A glutamine in one of the target's loops lay near the middle of the binding site, flanked by a histidine, a phenylalanine and a helix-borne arginine. The target was a CRM domain-containing protein from Verrucomicrobiota, and the binder was a nanobody, numbered sequentially along its chain. All structures and changes in binding described here came from computation, and none was checked experimentally.

Target sequence: MEPLTPSQKRALKSRAQRMEATLKLGRQGASEAFCCQLKEALSQHQLVKVRFVEFKDERKSMARHLADSVGCHLVTVVGHVAVFFQPAPLSDAQASGEESSELMA

Starting nanobody: EVQLVESGGGLVQPGGSLRLSCAASGGPPDQLRMGWFRQAPGKEREFVAAIMVITGKAAYADSVKGRFTISADNSKNTAYLQMNSLKPEDTAVYYCAKGASNIFTDWGQGTLVTVSS

Folding the sequences together gives this model.
């Protein structure tokens, strides 16, 4: 996995500032179940914000541990949140293209 | 709400070049995938190219590989399609698309490209 450039990190941070947290990390910490949740969220959205409920002094190390366990990029840790990024691969099935859902009707 | 505006279409001779632009506004900030599709008269819409706007990684349909290049300017929420060595069979309405991951959910109105002598 190639490291993110400073320019890529800045772009991801800028987008993340406009996001709500997708997941919350509770006092049980970085469990296997939470890592699975994070993996699934990254597959659907590529950019995911996690809010820490606990671990004030350990947030950076826990965020690093989560990124390493999941195999994704750690973009930033600010305040009570950490931002993770994992680009999805492009494939022929994924490039089929579909029109918007029935909300357009 | 996402709005996508394509531009740059027109009439060009075979062997010529055009550059399409797609400016995006609004939408969820995690819509990190942009692409181009095209539809010729009487045919189904077909994939042309897609890009992950942060990493710049791109994919292309076999029919355009080597001739077309997709790029993105994330700061302007804009994707580009550089079309070189154009052929009459590239004649179509070209649609810009945007989505969060691998499914495109938002579409522009299209821009016509005509390749003819």
């Amino acid at each position: 996995m190639e490291p993110l450039t400073p320019s890529q990190k800045r772009a991801l941070k800028s987008r993340a500032q406009r996001m709500e947290a997708t997941l919350k990390l509770g006092r049980q910490g970085a469990s296997e179940a939470f890592c699975c949740q994070l993996k699934e969220a990254l597959s659907q959205h590529q950019l995911v914000k996690v809010r820490f409920v606990e671990f004030k002094d350990e947030r950076k190390s826990m965020a690093r541990h989560l990124a390493d366990s999941v195999g994704c990029h750690l973009v930033t840790v600010v305040g009570h949140v950490a931002v993770f990024f994992q680009p999805a691969p492009l494939s022929d099935a994924q490039a089929s293209g579909e029109e918007s859902s029935e909300l357009m009707a | 709400e996402v709005q996508l505006v394509e531009s740059g279409g027109g009439l060009v001779q075979p062997g010529g070049s055009l550059r399409l632009s797609c400016a995006a506004s609004g939408g969820p900030p995690d819509q990190l995938r942009m692409g181009w599709f095209r539809q010729a008269p009487g045919k189904e819409r077909e994939f042309v190219a897609a890009i992950m706007v942060i990493t710049g990684k791109a994919a292309y349909a076999d029919s355009v590989k080597g001739r077309f290049t997709i790029s993105a300017d994330n700061s302007k929420n804009t994707a580009y399609l550089q079309m070189n060595s154009l052929k009459p069979e590239d004649t179509a309405v070209y649609y810009c698309a945007k989505g969060a991951s691998n499914i495109f959910t938002d579409w522009g109105q299209g821009t016509l490209v005509t390749v003819s002598s």

Initially, the binder's CDR1 lay against the target's R15, H45 and Q46, CDR2 covered Q8, L12, F85 and L90, and CDR3 reached S43 and Q46. Each trial mutated the parent sequence, meaning the best design up to that point.

The first trial, L32I, altered a CDR1 leucine packed against the target's R15 and F85. According to the model, it likely diminished binding. No reliable pose emerged, suggesting that side-chain shape mattered here beyond hydrophobicity.

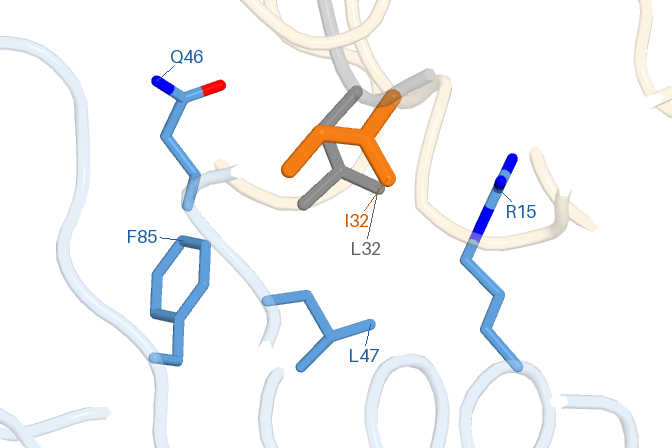
L32I beside target R15, Q46, L47 and F85, with the old side chain gray, the new one orange and target residues blue. Each close-up shows one of several predicted models, with close polar atoms joined by dashes; the text follows the consensus of the predictions, so the two can differ.

In D30E/V53I/S101P, CDR1's D30 had hydrogen-bonded to target H45, CDR2's V53 had grazed R15, and CDR3's S101 had bonded to the S43 backbone. The combination was predicted to be detrimental and could not be placed confidently. Proline lacks serine's hydroxyl and backbone NH, but its effect was not isolated.

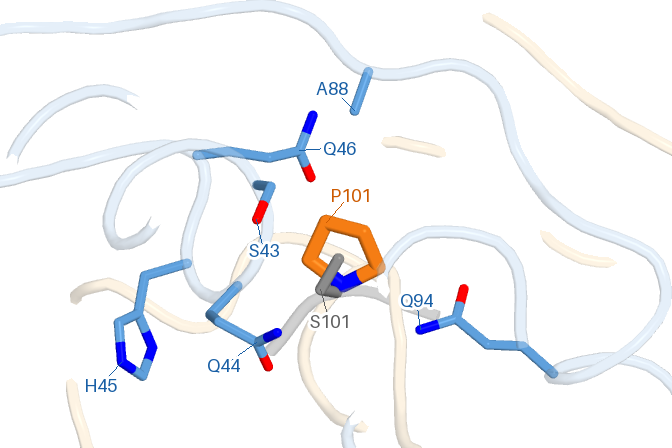
S101P near target S43, Q44, H45 and Q46.

L32H/A50W changed that same leucine and a CDR2 alanine resting on target L90. The variant showed greatly reduced predicted binding, with no dependable pose. Either the polar histidine or the bulky tryptophan could have been responsible.

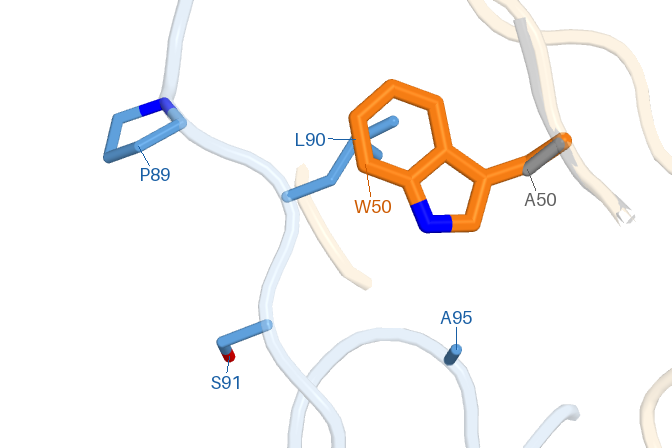
A50W, overlaid on the earlier design's pose, near target P89, L90, S91 and A95.

M52D/S101T replaced a CDR2 methionine packed on target F85 and the serine bonded to S43. Modelled binding was better, and this became the parent sequence. D52 hydrogen-bonded to target Q46, while T101 bonded to the S43 and Q44 backbones and packed more widely. These gains may have outweighed lost packing on F85 and L90, though neither mutation could be credited alone.

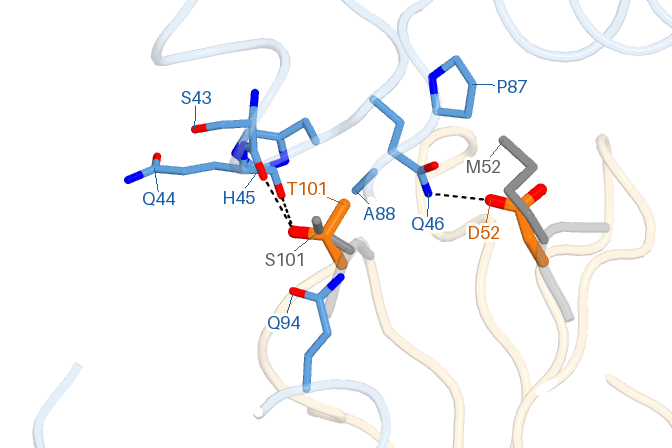
S101T and M52D with target S43, Q44, H45, Q46 and A88.

A59E lengthened a CDR2 residue that only brushed target L90 and A95. The model indicated that it likely weakened binding. The glutamate packed on L90 and S91 and bonded to the S91 backbone, but the binder's R33 and T101 lost packing, perhaps offsetting the gain.

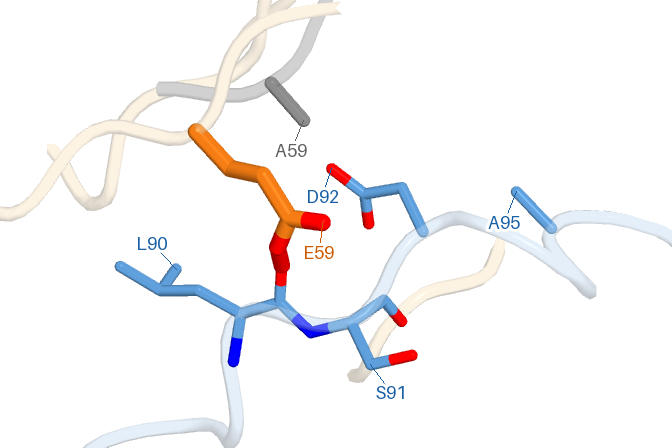
A59E near target L90, S91, D92 and A95.

T55K replaced a CDR2 threonine lying on target P87. It was predicted to be highly detrimental, and no credible pose was found. A long, charged side chain probably suited this nonpolar patch poorly.

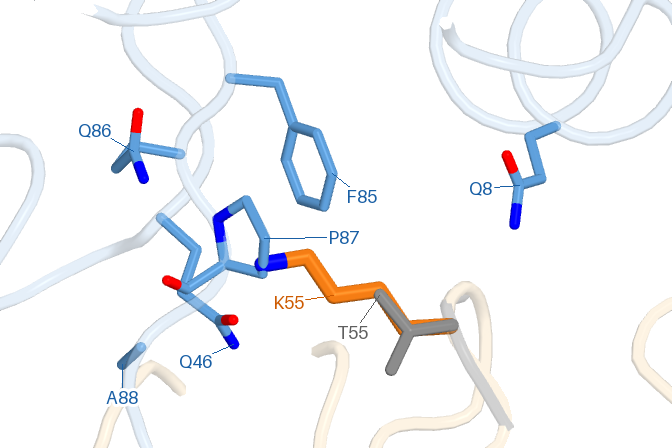
T55K, overlaid on the earlier design's pose, near target Q8, F85 and P87.

P29R removed a CDR1 proline that packed on target R15, R18 and M19 and bonded to R15 through its backbone. The variant showed reduced computed binding. Arginine added a bond to the R15 backbone, but packing on R18 and the binder's D52 bond to Q46 disappeared. Lost rigidity, or positive charge beside two arginines, may have contributed.

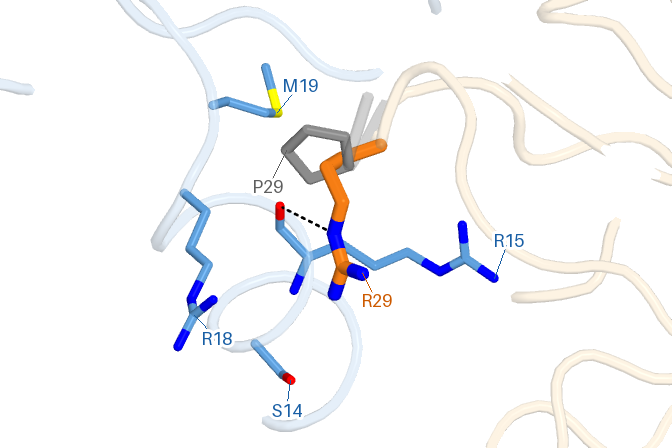
P29R beside target S14, R15, R18 and M19.

R33Y exchanged a CDR1 arginine that bonded to the target's A88 backbone and packed on L90. Predicted binding was poorer. Tyrosine kept both interactions and added packing on Q46 and A88, while the binder's T101 lost its A88 contact. These changes offered no clear explanation.

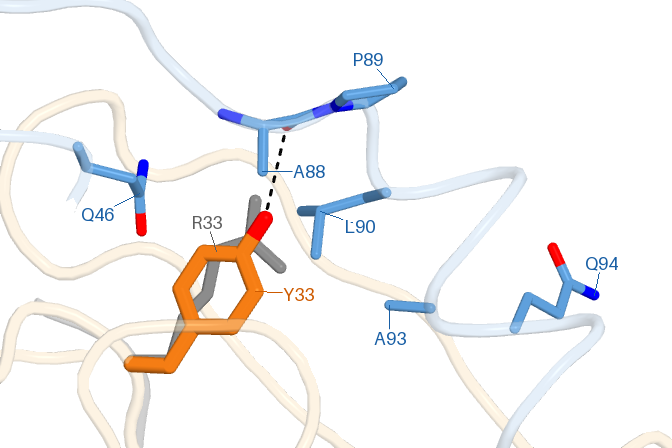
R33Y among target Q46, A88, P89 and L90.

R33T put a shorter residue in place of the same arginine. By the model's account it likely enhanced binding, and it was carried forward. Threonine hydrogen-bonded to target Q46, and the pose shifted, bringing the binder's D30 against M19 and L47 and its A50 against L90. A compact hydroxyl-bearing residue seemingly allowed a better fit.

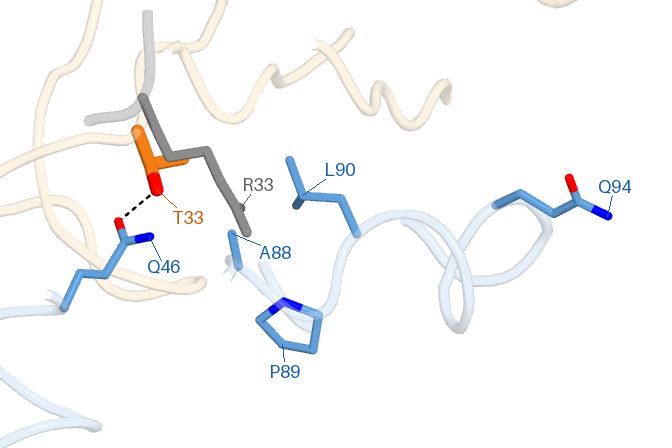
R33T among target Q46, A88, P89 and L90.

In L32N/G99P/A100H, the leucine had packed on target R15, Q46 and F85, while in CDR3 G99 had skimmed Q46 and A100 had rested on H45 and Q46. The set was predicted to be strongly detrimental. In a shifted pose, N32 bonded to R15, neither new CDR3 residue held steady contact, and D52 lost its bond to Q46. Reduced contact around Q46 was a plausible shared cause.

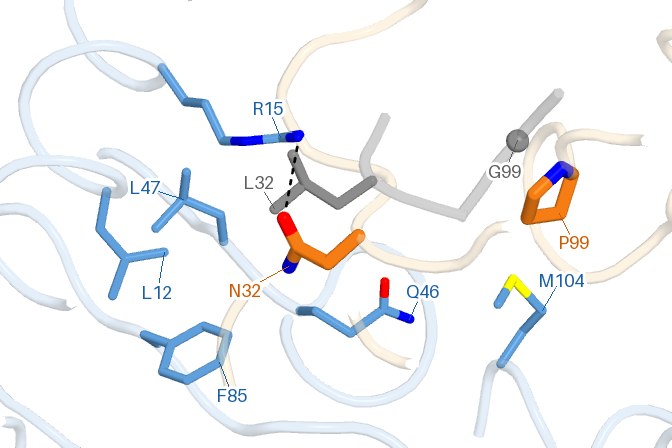
L32N and G99P near target R15, Q46, L47 and F85.

L32R/T101S/F104I changed the leucine again, the threonine engaging target S43 and Q46, and a CDR3 phenylalanine barely reaching S100. The variant showed sharply reduced predicted binding and no trustworthy pose. An arginine beside target R15 could have been repelled, although the mutations were not separated.

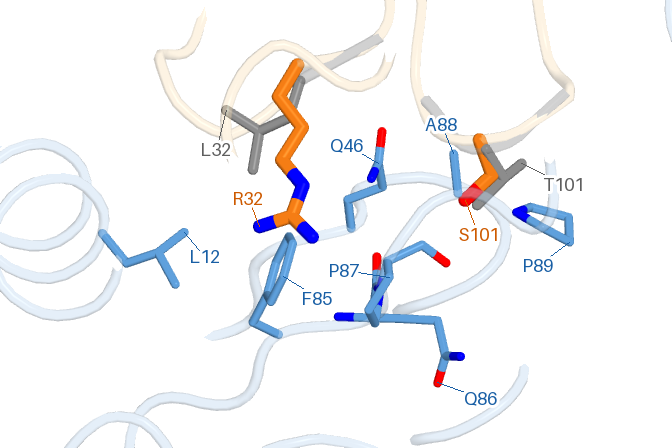
T101S and L32R, overlaid on the earlier design's pose, near target L12, Q46, F85 and A88.

D52Y replaced the aspartate that now bonded to both target Q46 and the A88 backbone. Modelled binding was far poorer. Tyrosine bonded to the A88 and P89 backbones and packed along that loop, but the pose moved and the binder's residues 52 and 101 both lost their bonds to Q46. The extra packing apparently could not compensate.

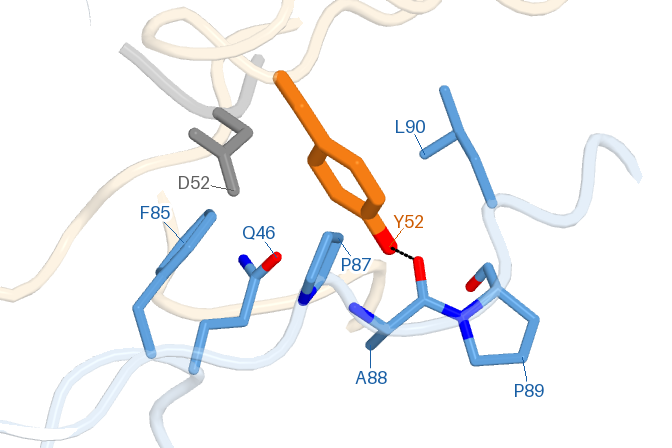
D52Y with target Q46, A88, P89 and L90.

T33N swapped the threonine bonded to target Q46 for another small polar residue. The model suggested a large loss of binding. Asparagine scarcely touched Q46, A88 or L90, and the binder's D30 came away from M19 and L47. Polarity alone thus seemed insufficient without threonine's geometry.

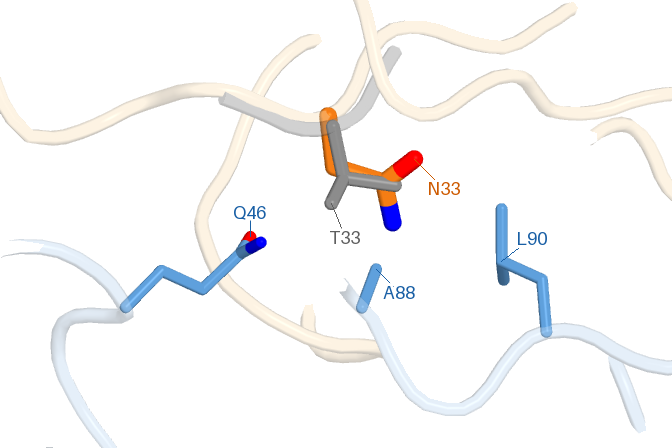
T33N near target Q46, A88 and L90.

L32W enlarged the leucine lying against target R15, Q46 and F85. It was predicted to be severely detrimental, and no pose was convincing. Together with L32I, this suggested a space closely matched to leucine.

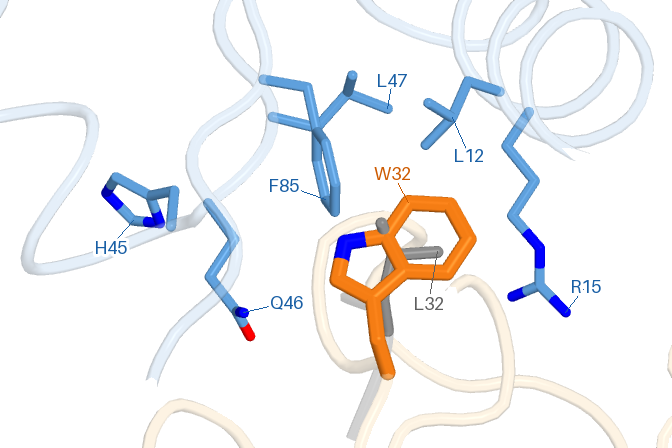
L32W near target L12, R15, Q46 and F85.

T101S, by itself, removed a methyl group from the residue that packed on and bonded to target S43 and Q46. The variant showed improved predicted binding and became the parent sequence. Serine kept both hydrogen bonds without the packing, and the binder's F37 and F104 gained contact with target L103. The methyl therefore appeared dispensable, pointing to M52D as the likelier source of the earlier paired gain, and away from T101S as the cause of the triple mutant's decline.

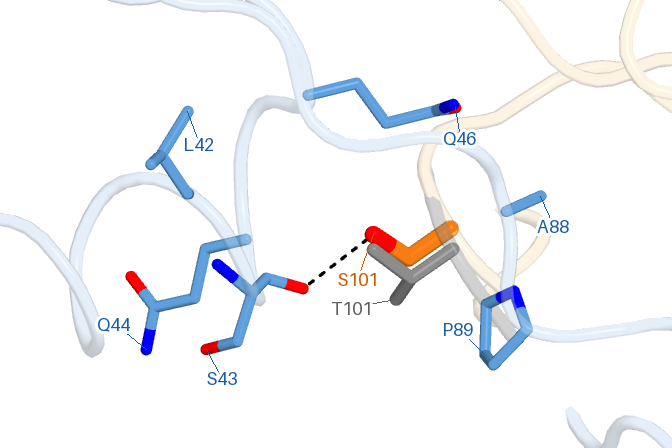
T101S beside target S43, Q44, Q46 and A88.

T55F enlarged the threonine now packed on target F85 and P87. Computed binding was poorer. Phenylalanine also reached L4 and bonded to Q8 through its backbone, but the binder's I54 lost F85, and other packing on L47 and L103 vanished. The ring may have displaced its neighbours.

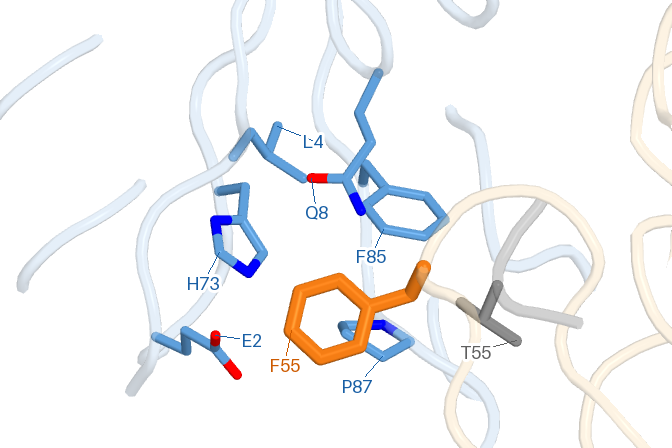
T55F near target L4, Q8, F85 and P87.

In D30S/T55V/N102G, the aspartate had bonded to target H45 and packed on H45 and L47, the threonine had lain on F85 and P87, and CDR3's asparagine had packed on P89 and L103. The model indicated that the set likely enhanced binding, and it was retained. S30 kept the packing without the bond, V55 kept threonine's contacts, and G102 only brushed A88 and L90. Valine plausibly suited the nonpolar patch, but no mutation's share was established.

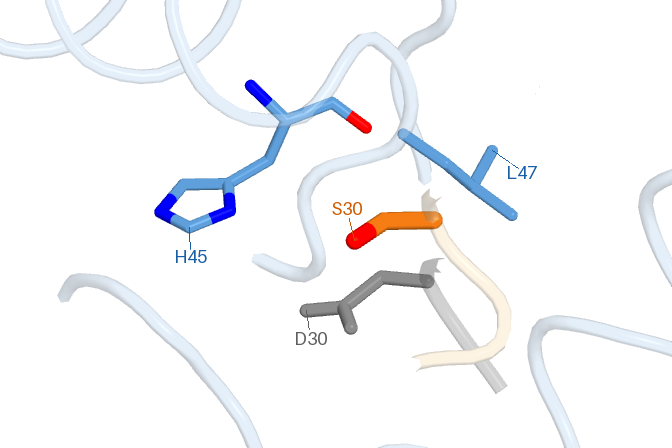
D30S beside target H45 and L47.

This design, carrying D30S/R33T/M52D/T55V/N102G relative to the start, was the best overall. It had a confidently modelled interface and was predicted to bind far better than the starting nanobody.

Final nanobody: EVQLVESGGGLVQPGGSLRLSCAASGGPPSQLTMGWFRQAPGKEREFVAAIDVIVGKAAYADSVKGRFTISADNSKNTAYLQMNSLKPEDTAVYYCAKGASGIFTDWGQGTLVTVSS

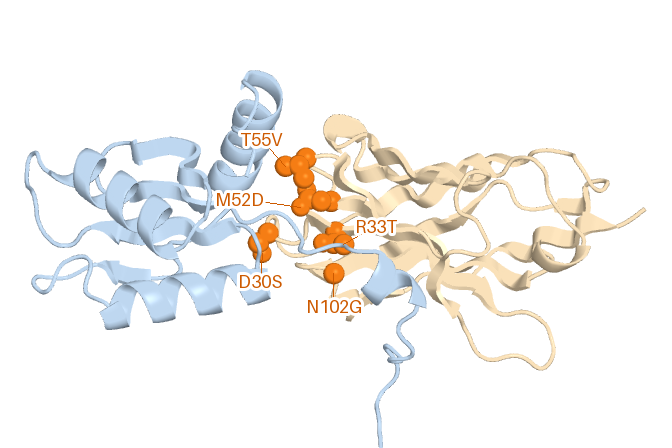
The final complex, with the target pale blue, the binder pale orange and side chains differing from the start as orange spheres.

Overall, the predictions favored a binder that surrounded target Q46 with compact hydrogen-bonding partners: threonine at 33, aspartate at 52 and the backbone of serine 101, a residue that also held target S43. They favored leucine at binder position 32 against R15 and F85, proline at 29 against R15, R18 and M19, and a small branched residue at 55 on F85 and P87, beside I54. Serine at 30 and glycine at 102 were supported only in combination with valine at 55. The changes to avoid were aromatic rings at 32, 33, 52 and 55, positive charge at 29 and 55, glutamate at 59, and even the seemingly conservative L32I and T33N. Added contacts generally did not improve predicted binding when they came at the cost of those around Q46.